How does an antibody grip a surface where greasy and charged groups are mixed together? Our target, an ABM domain-containing protein from Actinomycetes, poses that problem. Its site spans helix, strand and loop, with phenylalanine rings among lysine, arginine and glutamate side chains, and any polar group that a binder takes out of water needs a new partner. All the structures and binding effects we discuss are computed, and none has been measured.

Here is the target: MTVGFVAFHYPGPEHFEEFVGRVRTACEFVRTRPACLTAECWVTADGEAVVTTGRFESAEALKAAFAAARDSGVITERDEREHRPREFFTLLSR

And here is the starting binder, an antibody Fv: VH: QVQLVQSGAEVKKPGASVKVSCKAFGYTFTSYDMHWVRQAPGQGLEWVGWIYPKSGTTNYAQKFQGRVTMTRDTSISTAYMELSRLRSDDTAVYYCARLYSIVTDEFIWGQGTMVTVSS VL: DIQMTQSPSSVSASVGDRVTIACRASESTASLLNWYQQRPGKAPQLLIYAVFLLDSGVPSRFSGSGSGTDFTLTINSLQPEDFATYYCQQNQRDPYTFGGGTKLEIK

This is the structural model for those sequences.
């Protein structure tokens, strides 16, 4: 079963473009993970959030990709440039 | 093998402090928050706070603000929780735990450290 | 802070019963709601993450459901090893708070 995710990050205005660059790098890493179908970086039209979306062939593939990304350091648990908590949603295909 | 190993049980008097250690094995210590959770005898789980070992940044539950200090030594992959001005209702098992905010397949708890506060 | 309220605080049931445990969040947790099982004298063990995803090796008689602020753990056909205390936890937003727990006892 295909599994998706969407994540919202809220970097401060002075860090915004740098943060987008970091997220793009993280998306490039995730795209190379086994069973990754898509991984994309977006910003909201109002400029408030940096958004990532992705799809994987399975929940196990999603978990493995995020573990690999964290272990490599391309994503982190915390980032001081974010001024409010990030939001993460796991999605199921209908 | 991924695991968290905590220091041994402690018996303290009211007004003293206790410092519990938690050593991480088998993963990149600096990449994950380390949480501290306690459980009084016969009671539920109570979140104390977290430390992010890479930066040393902490976040404490409001109840413990001003009494708890979380630190780490990244050279030995060890986190510490110190609780001061102990009172009898601080008697609990204190756990360190790796609790990841994004989906992961490894949620890891230490074995727990019993802290007894008695006069 | 997001407060987590579990109900009931305890339940007595027999082997083979279906049990439902409720967890309510004071604010939306989106999809980062976990369920833990704790046996006496042991550290908690993850059962369910992201509301409804079973952790590796967890029997299919366990299921999670819910959205927004209202979440449910269901155990179909209770087994002797299921008598334990169950906690919900949100990790959507700091501080990552736990429900008060539900003790499941043999009738």
């Amino acid at each position: 079963m295909t599994v998706g995710f969407v994540a919202f990050h809220y970097p401060g205005p002075e860090h915004f473009e740098e943060f987008v660059g970091r997220v793009r790098t993280a998306c490039e890493f995730v795209r190379t993970r086994p069973a990754c179908l898509t991984a994309e970086c977006w910003v909201t039209a109002d400029g408030e959030a940096v958004v990532t979306t992705g799809r994987f062939e399975s929940a196990e593939a999603l978990k493995a990709a995020f573990a690999a990304a964290r272990d490599s350091g391309v994503i982190t648990e915390r980032d001081e440039r974010e001024h409010r908590p990030r939001e993460f949603f796991t999605l199921l295909s209908r | 093998q991924v695991q968290l190993v905590q220091s041994g049980a402690e018996v303290k008097k009211p007004g003293a402090s206790v410092k519990v250690s938690c050593k991480a094995f088998g993963y990149t210590f600096t990449s994950y928050d380390m949480h501290w959770v306690r459980q009084a005898p016969g009671q539920g789980l109570e979140w104390v706070g977290w430390i992010y070992p890479k930066s040393g940044t902490t976040n404490y539950a409001q109840k413990f603000q001003g009494r708890v200090t979380m630190t780490r030594d990244t050279s030995i992959s060890t986190a510490y929780m110190e609780l001061s001005r102990l009172r009898s209702d601080d008697t609990a098992v204190y756990y360190c735990a790796r609790l990841y905010s994004i989906v992961t397949d490894e949620f890891i708890w230490g074995q727990g450290t019993m802290v007894t506060v008695s006069s | 802070d997001i407060q987590m309220t579990q109900s009931p605080s305890s339940v007595s049931a027999s082997v083979g019963d279906r049990v439902t445990i409720a967890c309510r969040a004071s604010e939306s947790t989106a999809s980062l709601l976990n369920w833990y099982q704790q046996r006496p004298g042991k550290a908690p063990q993850l059962l369910i993450y992201a509301v409804f995803l079973l952790d590796s090796g967890v029997p299919s008689r366990f299921s999670g459901s819910g959205s927004g602020t209202d979440f449910t753990l269901t155990i179909n056909s209770l087994q002797p090893e299921d008598f334990a205390t169950y906690y919900c936890q949100q990790n959507q937003r700091d501080p990552y708070t736990f429900g008060g727990g539900t003790k499941l006892e043999i009738k």

Binder residues carry H: for the heavy chain or L: for the light chain, and target residues have no prefix. Numbering runs sequentially along each chain, with no antibody scheme applied. Each step makes a variant of the best design so far, the working design, and is compared with it.

We begin with the H:Y32F variant, whose predicted binding is weaker than that of the working design. The tyrosine, in CDR-H1, rests against R70 in the target's helix. With phenylalanine, the binder cannot be placed reliably, so we have no new contacts to read. Only the hydroxyl has been removed, which suggests that a polar group on this ring matters. We keep the tyrosine.

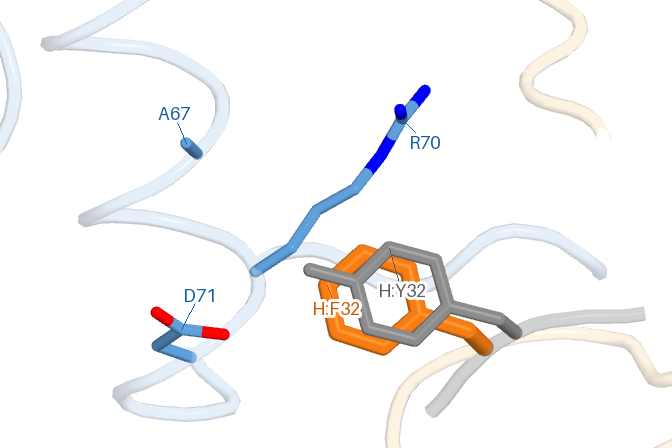
H:Y32F is shown with the old side chain in gray, the new one in orange, and target residues A67, R70 and D71 in blue. Only one of the repeated predictions is pictured each time, with dashes for its possible hydrogen bonds; the text follows the consensus of the predictions, so the two can differ.

Next, H:I102P: predicted binding holds steady. This CDR-H3 isoleucine lies against both F66 and F88 of the target, whereas proline reaches only F88. H:D105 also loses touch with K63, but the neighboring H:V103 takes up F66, which may compensate. With no net gain, isoleucine stays.

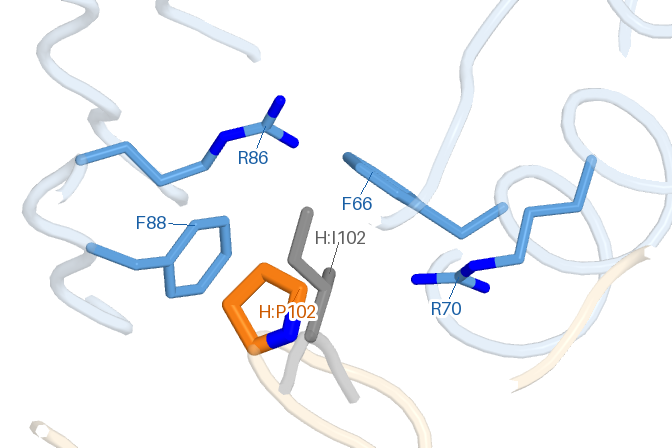
H:I102P is shown with target residues F66, R70, R86 and F88.

In the light chain, L:F52I increases the predicted affinity. The CDR-L2 phenylalanine touches the target's L92; isoleucine keeps that contact and adds M1. Elsewhere, L:Q92 gains a hydrogen bond to the backbone of F88. A branched aliphatic side chain may fit this nonpolar spot better than a flat ring does. We carry L:F52I forward.

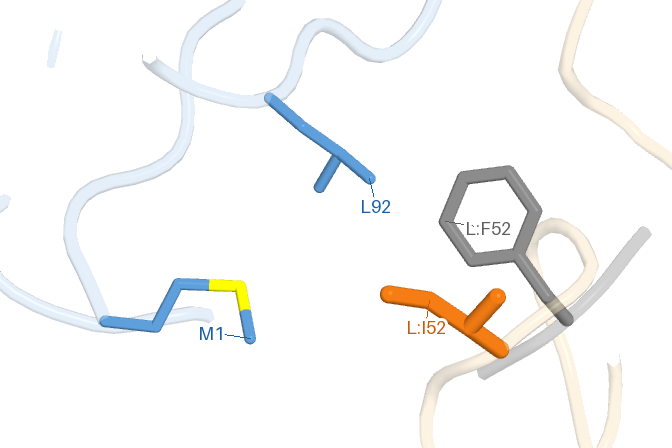
L:F52I appears beside target residues M1 and L92.

The H:Y52N substitution is predicted to hurt binding. In CDR-H2, this tyrosine lies against E77 and R78 of the target's loop and hydrogen-bonds to the E77 backbone. The asparagine variant yields no trustworthy structure of the complex. Asparagine can form hydrogen bonds too, but it probably lacks the reach and broad face that the ring supplies, and we set it aside.

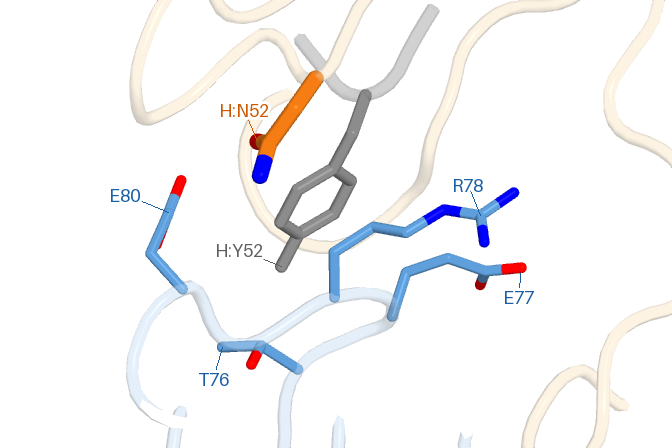
H:Y52N is drawn with target residues T76, E77, R78 and E80.

H:D33L, in CDR-H1, is expected to disfavor binding. The aspartate has mixed surroundings: it forms a salt bridge with R78 but sits against the like-charged E77. Leucine would remove both the attraction and the repulsion. Its position in the complex is uncertain, but the result suggests that the salt bridge is worth more than the repulsion costs. Aspartate remains.

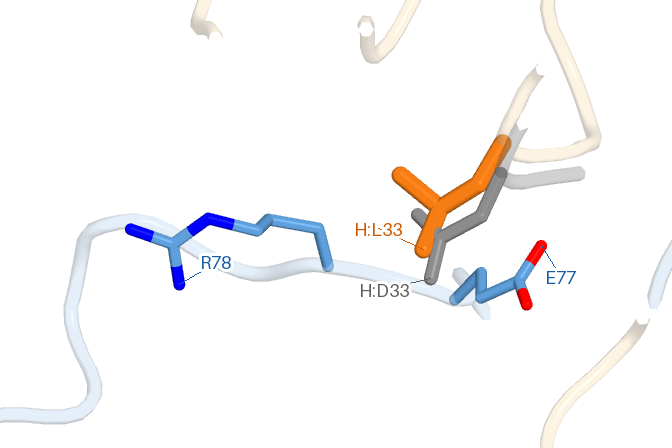
H:D33L is shown next to target residues E77 and R78.

The consequence of H:T104N is weakened binding in the prediction. This CDR-H3 threonine only grazes R70, and the variant gives no dependable binding geometry, so the contacts do not explain the loss. Perhaps the longer amide is harder to accommodate within the loop. The working design is unchanged.

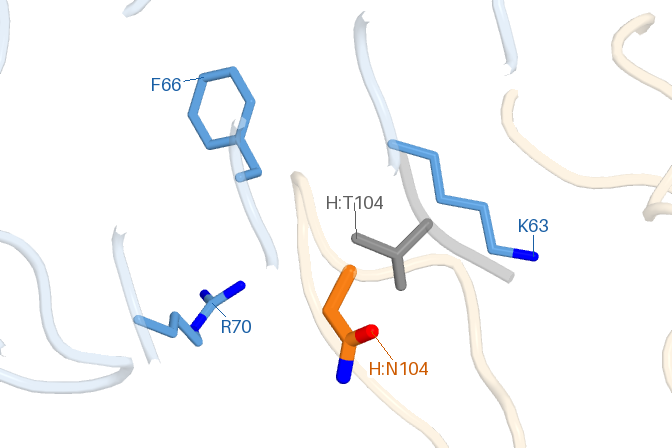
H:T104N appears with target residues K63, F66 and R70.

Now we assess the L:A30S variant, and its computed binding is stronger than that of the working design. The CDR-L1 alanine touches only F89. Serine touches E87, F88 and F89 and hydrogen-bonds to the F88 backbone. Around it, L:S31 gains a backbone-to-backbone hydrogen bond with F88, the L:A50 backbone bonds to T90, and L:I52 reaches T90. Some packing is lost: H:Y52 with E77, H:I102 with F66, and L:S31 with T90. A small hydroxyl plausibly helps by satisfying the strand's backbone at close range. L:A30S joins the working design.

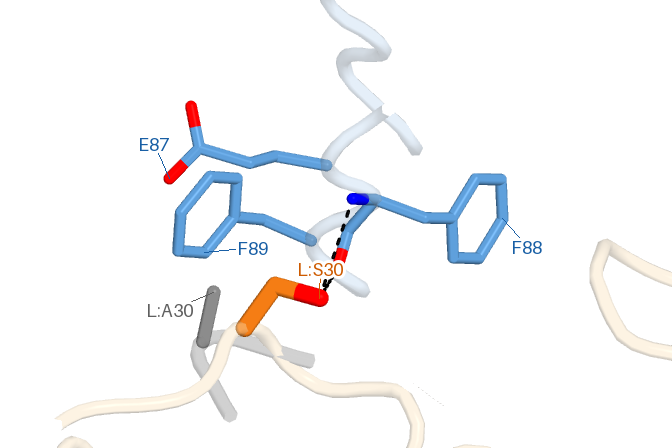
L:A30S is shown with target residues E87, F88 and F89, with the old binder laid onto the new pose.

With L:L53K, predicted binding deteriorates sharply. The CDR-L2 leucine sits against the target's T90, and the lysine variant cannot be positioned with confidence. A likely reason is that a charge placed here must shed water without finding a partner. We retain leucine.

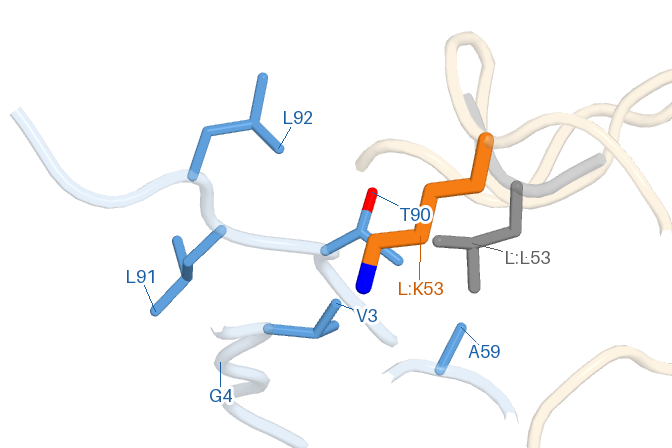
L:L53K is laid onto the earlier design's pose, with target residues including V3, A59, T90 and L92.

Across the two chains, H:Y100P + L:L32H greatly increases the predicted affinity. In CDR-H3, the tyrosine only brushes E77, and proline makes no lasting target contact. In CDR-L1, histidine keeps the leucine's contact with F88 and adds E87. Meanwhile H:I102 regains F66, H:V103 trades F66 for E77, and L:S31 gains a hydrogen bond to T90, while H:D105 leaves K63 and L:S30 no longer packs against F88. Proline may stiffen its loop in a useful shape, and histidine may suit a spot that is both aromatic and acidic. This step cannot divide the credit, and both substitutions go forward.

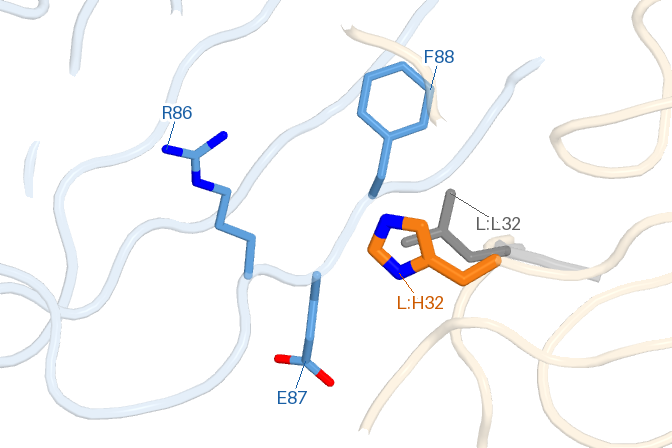
L:L32H is drawn with target residues R86, E87 and F88.

The L:H32E substitution is neutral for predicted binding. Glutamate still lies against F88, but exchanges the histidine's E87 contact for a salt bridge with R86. With both an acid and a base nearby, the position seems to accept different polar partners. Histidine stays in the working design.

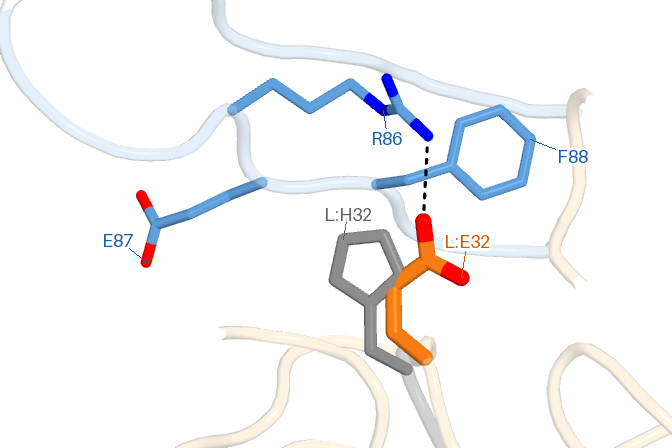
L:H32E appears beside target residues R86, E87 and F88.

H:T104S, within CDR-H3, has a neutral influence on modelled binding. Threonine now makes only glancing contact with E77, serine has no persistent partner, and L:R93 loses its contact with P85. Set beside the earlier asparagine result, this suggests that a small hydroxyl side chain suits the position and the methyl group is dispensable. We keep threonine.

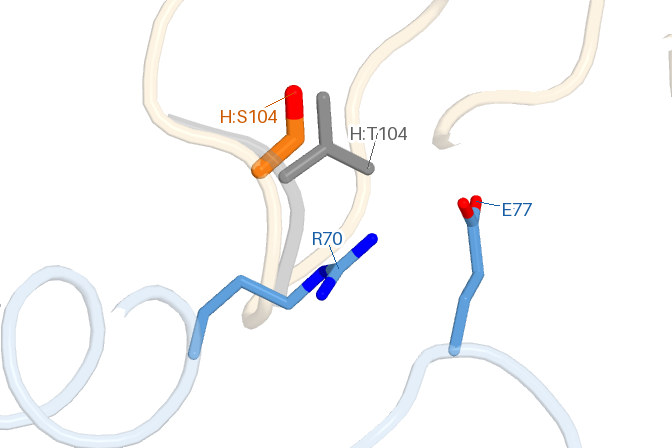
H:T104S is shown with target residues R70 and E77.

The predicted consequence of H:S101R + L:S31A is greatly weakened binding. In CDR-H3, H:S101 hydrogen-bonds to E77; arginine makes a backbone hydrogen bond there but brings its positive charge close to R78. In CDR-L1, L:S31 hydrogen-bonds with F88 and T90 and touches F89, and alanine holds none of this. The binder shifts, with H:T28 reaching D71 and H:S31 reaching the R70 backbone, while H:V103 loses I75 and E77 and L:S30 loses E87. Charge repulsion, the lost hold on the strand, or both could be responsible. Neither substitution is kept.

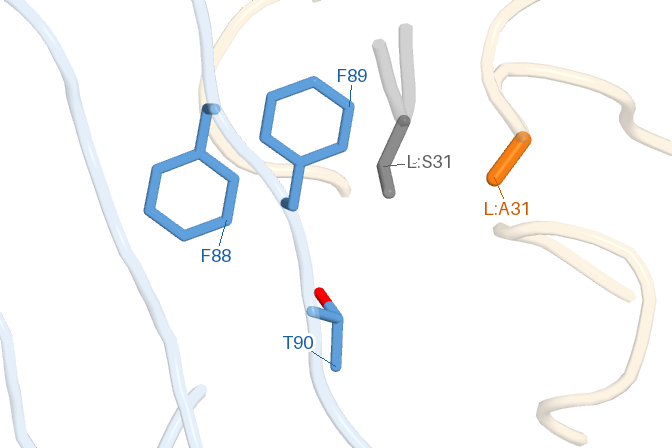
L:S31A is drawn with target residues F88, F89 and T90.

For the H:P100A variant, predicted binding is far weaker than that of the working design. Proline has no stable contact with the target, and alanine merely skims R70 and E77, yet the binder moves. H:S31 gains hydrogen bonds to the backbones of R70 and E77, and H:D33 meets E77, while H:V103 leaves I75 and E77 and L:S30 leaves E87. This step isolates the proline and shows that it matters in this design, probably because its ring restricts the backbone and positions CDR-H3. Proline stays.

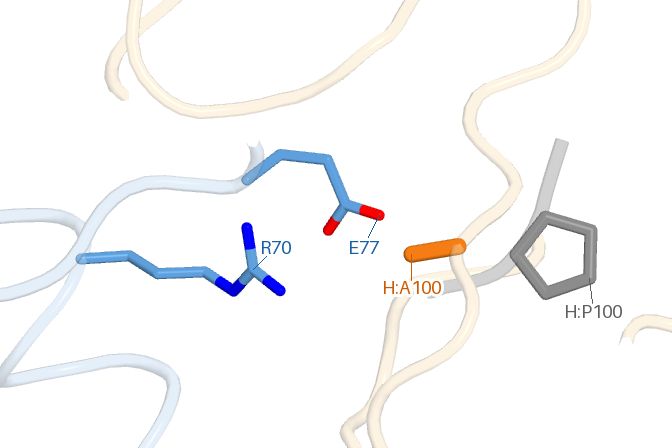
H:P100A appears with target residues R70 and E77.

Now H:I102V: computed binding holds steady. Valine, one carbon shorter, keeps F88 and gives up F66, while H:Y52 gains contact with R78. Proline at this position also kept F88 at no clear cost, so direct contact with F66 appears optional here. We continue with isoleucine.

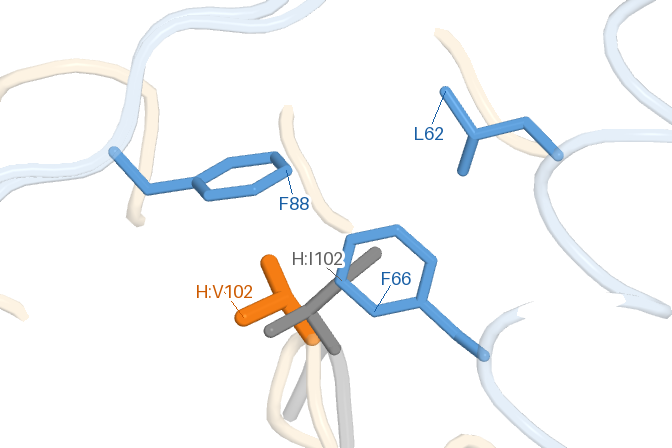
H:I102V is shown with target residues L62, F66 and F88.

In CDR-H3, H:V103D decreases the expected affinity. Valine nestles against R70, I75 and E77. Aspartate keeps only R70, although it forms a salt bridge with it. That bridge apparently does not repay the lost packing and the cost of pulling a carboxylate out of water near E77. Valine is retained.

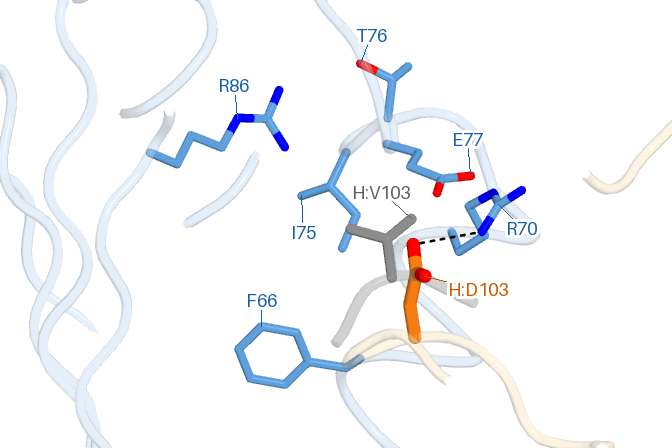
H:V103D is drawn among target residues including R70, I75 and E77.

The combination H:Y32W + L:D55W is predicted to be neutral for binding. In CDR-H1, tryptophan rests on R70 as tyrosine does. In CDR-L2, the aspartate scarcely reaches K63, and its replacement finds no regular partner. Tryptophan, like tyrosine and unlike phenylalanine, carries a polar group on its ring, which fits our earlier reading, though the two substitutions could mask each other. We adopt neither.

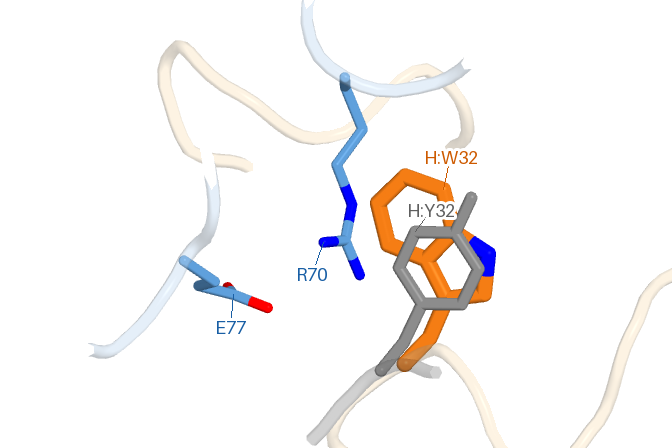
H:Y32W appears beside target residues R70 and E77.

H:F107S, in CDR-H3, favors binding in the prediction. Neither phenylalanine nor serine keeps up any contact with the target, so direct contacts do not explain the gain. An indirect effect on how the loop sits is possible. We carry H:F107S forward.

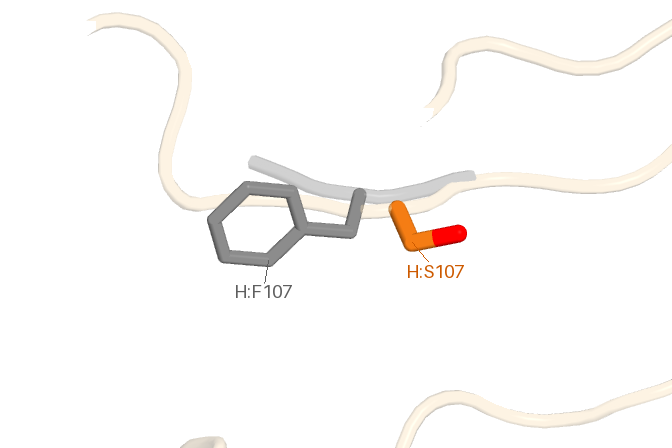
H:F107S is shown with no target residue close enough to be drawn.

That makes the best design of the series H:Y100P + H:F107S + L:A30S + L:L32H + L:F52I. It is predicted to bind far better than the starting Fv, and its interface is modelled with confidence.

Here is its sequence: VH: QVQLVQSGAEVKKPGASVKVSCKAFGYTFTSYDMHWVRQAPGQGLEWVGWIYPKSGTTNYAQKFQGRVTMTRDTSISTAYMELSRLRSDDTAVYYCARLPSIVTDESIWGQGTMVTVSS VL: DIQMTQSPSSVSASVGDRVTIACRASESTSSHLNWYQQRPGKAPQLLIYAVILLDSGVPSRFSGSGSGTDFTLTINSLQPEDFATYYCQQNQRDPYTFGGGTKLEIK

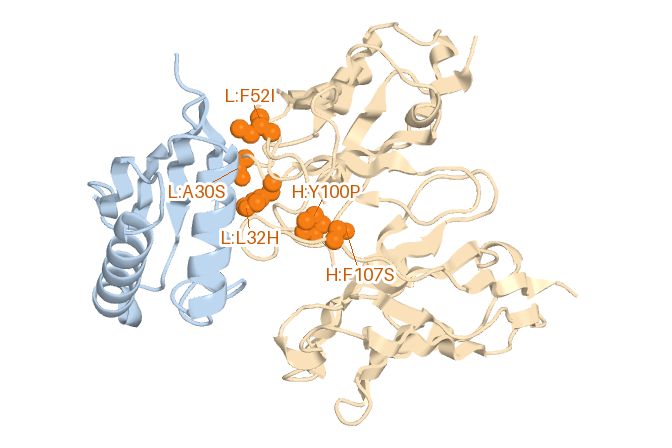
The whole final complex has the target in pale blue, the binder in pale orange, and the side chains that differ from the start as orange spheres.

So what does this target want from a binder? Along the strand from E87 to T90, the predictions favor small hydrogen-bonding side chains, the serines L:S30 and L:S31, which engage the target's backbone. Beside them, L:32 can be histidine or glutamate, each touching F88 and a charged neighbor. Aliphatic side chains are favored at L:I52, against T90 and L92, and at L:L53, which ends up against K63.

On the heavy chain, the predictions favor an acid at H:33 to pair with R78, tyrosine at H:52, and an aromatic ring with a polar group at H:32. H:W50 also lies against R78, though no step tests it. In CDR-H3 they favor proline at H:100 and serine at H:107, neither of which holds the target directly. Between them, H:S101 and H:T104 hydrogen-bond to E77, a nonpolar residue at H:102 covers F88, H:V103 fits against R70 and the loop from I75 to E77, and the untested H:D105 pairs with R70.

The predictions argue against lysine at L:53, aspartate at H:103, asparagine at H:52 or H:104, phenylalanine at H:32, and leucine at H:33. They also strongly disfavor trading the proline at H:100 for alanine, or combining arginine at H:101 with the loss of the serine at L:31.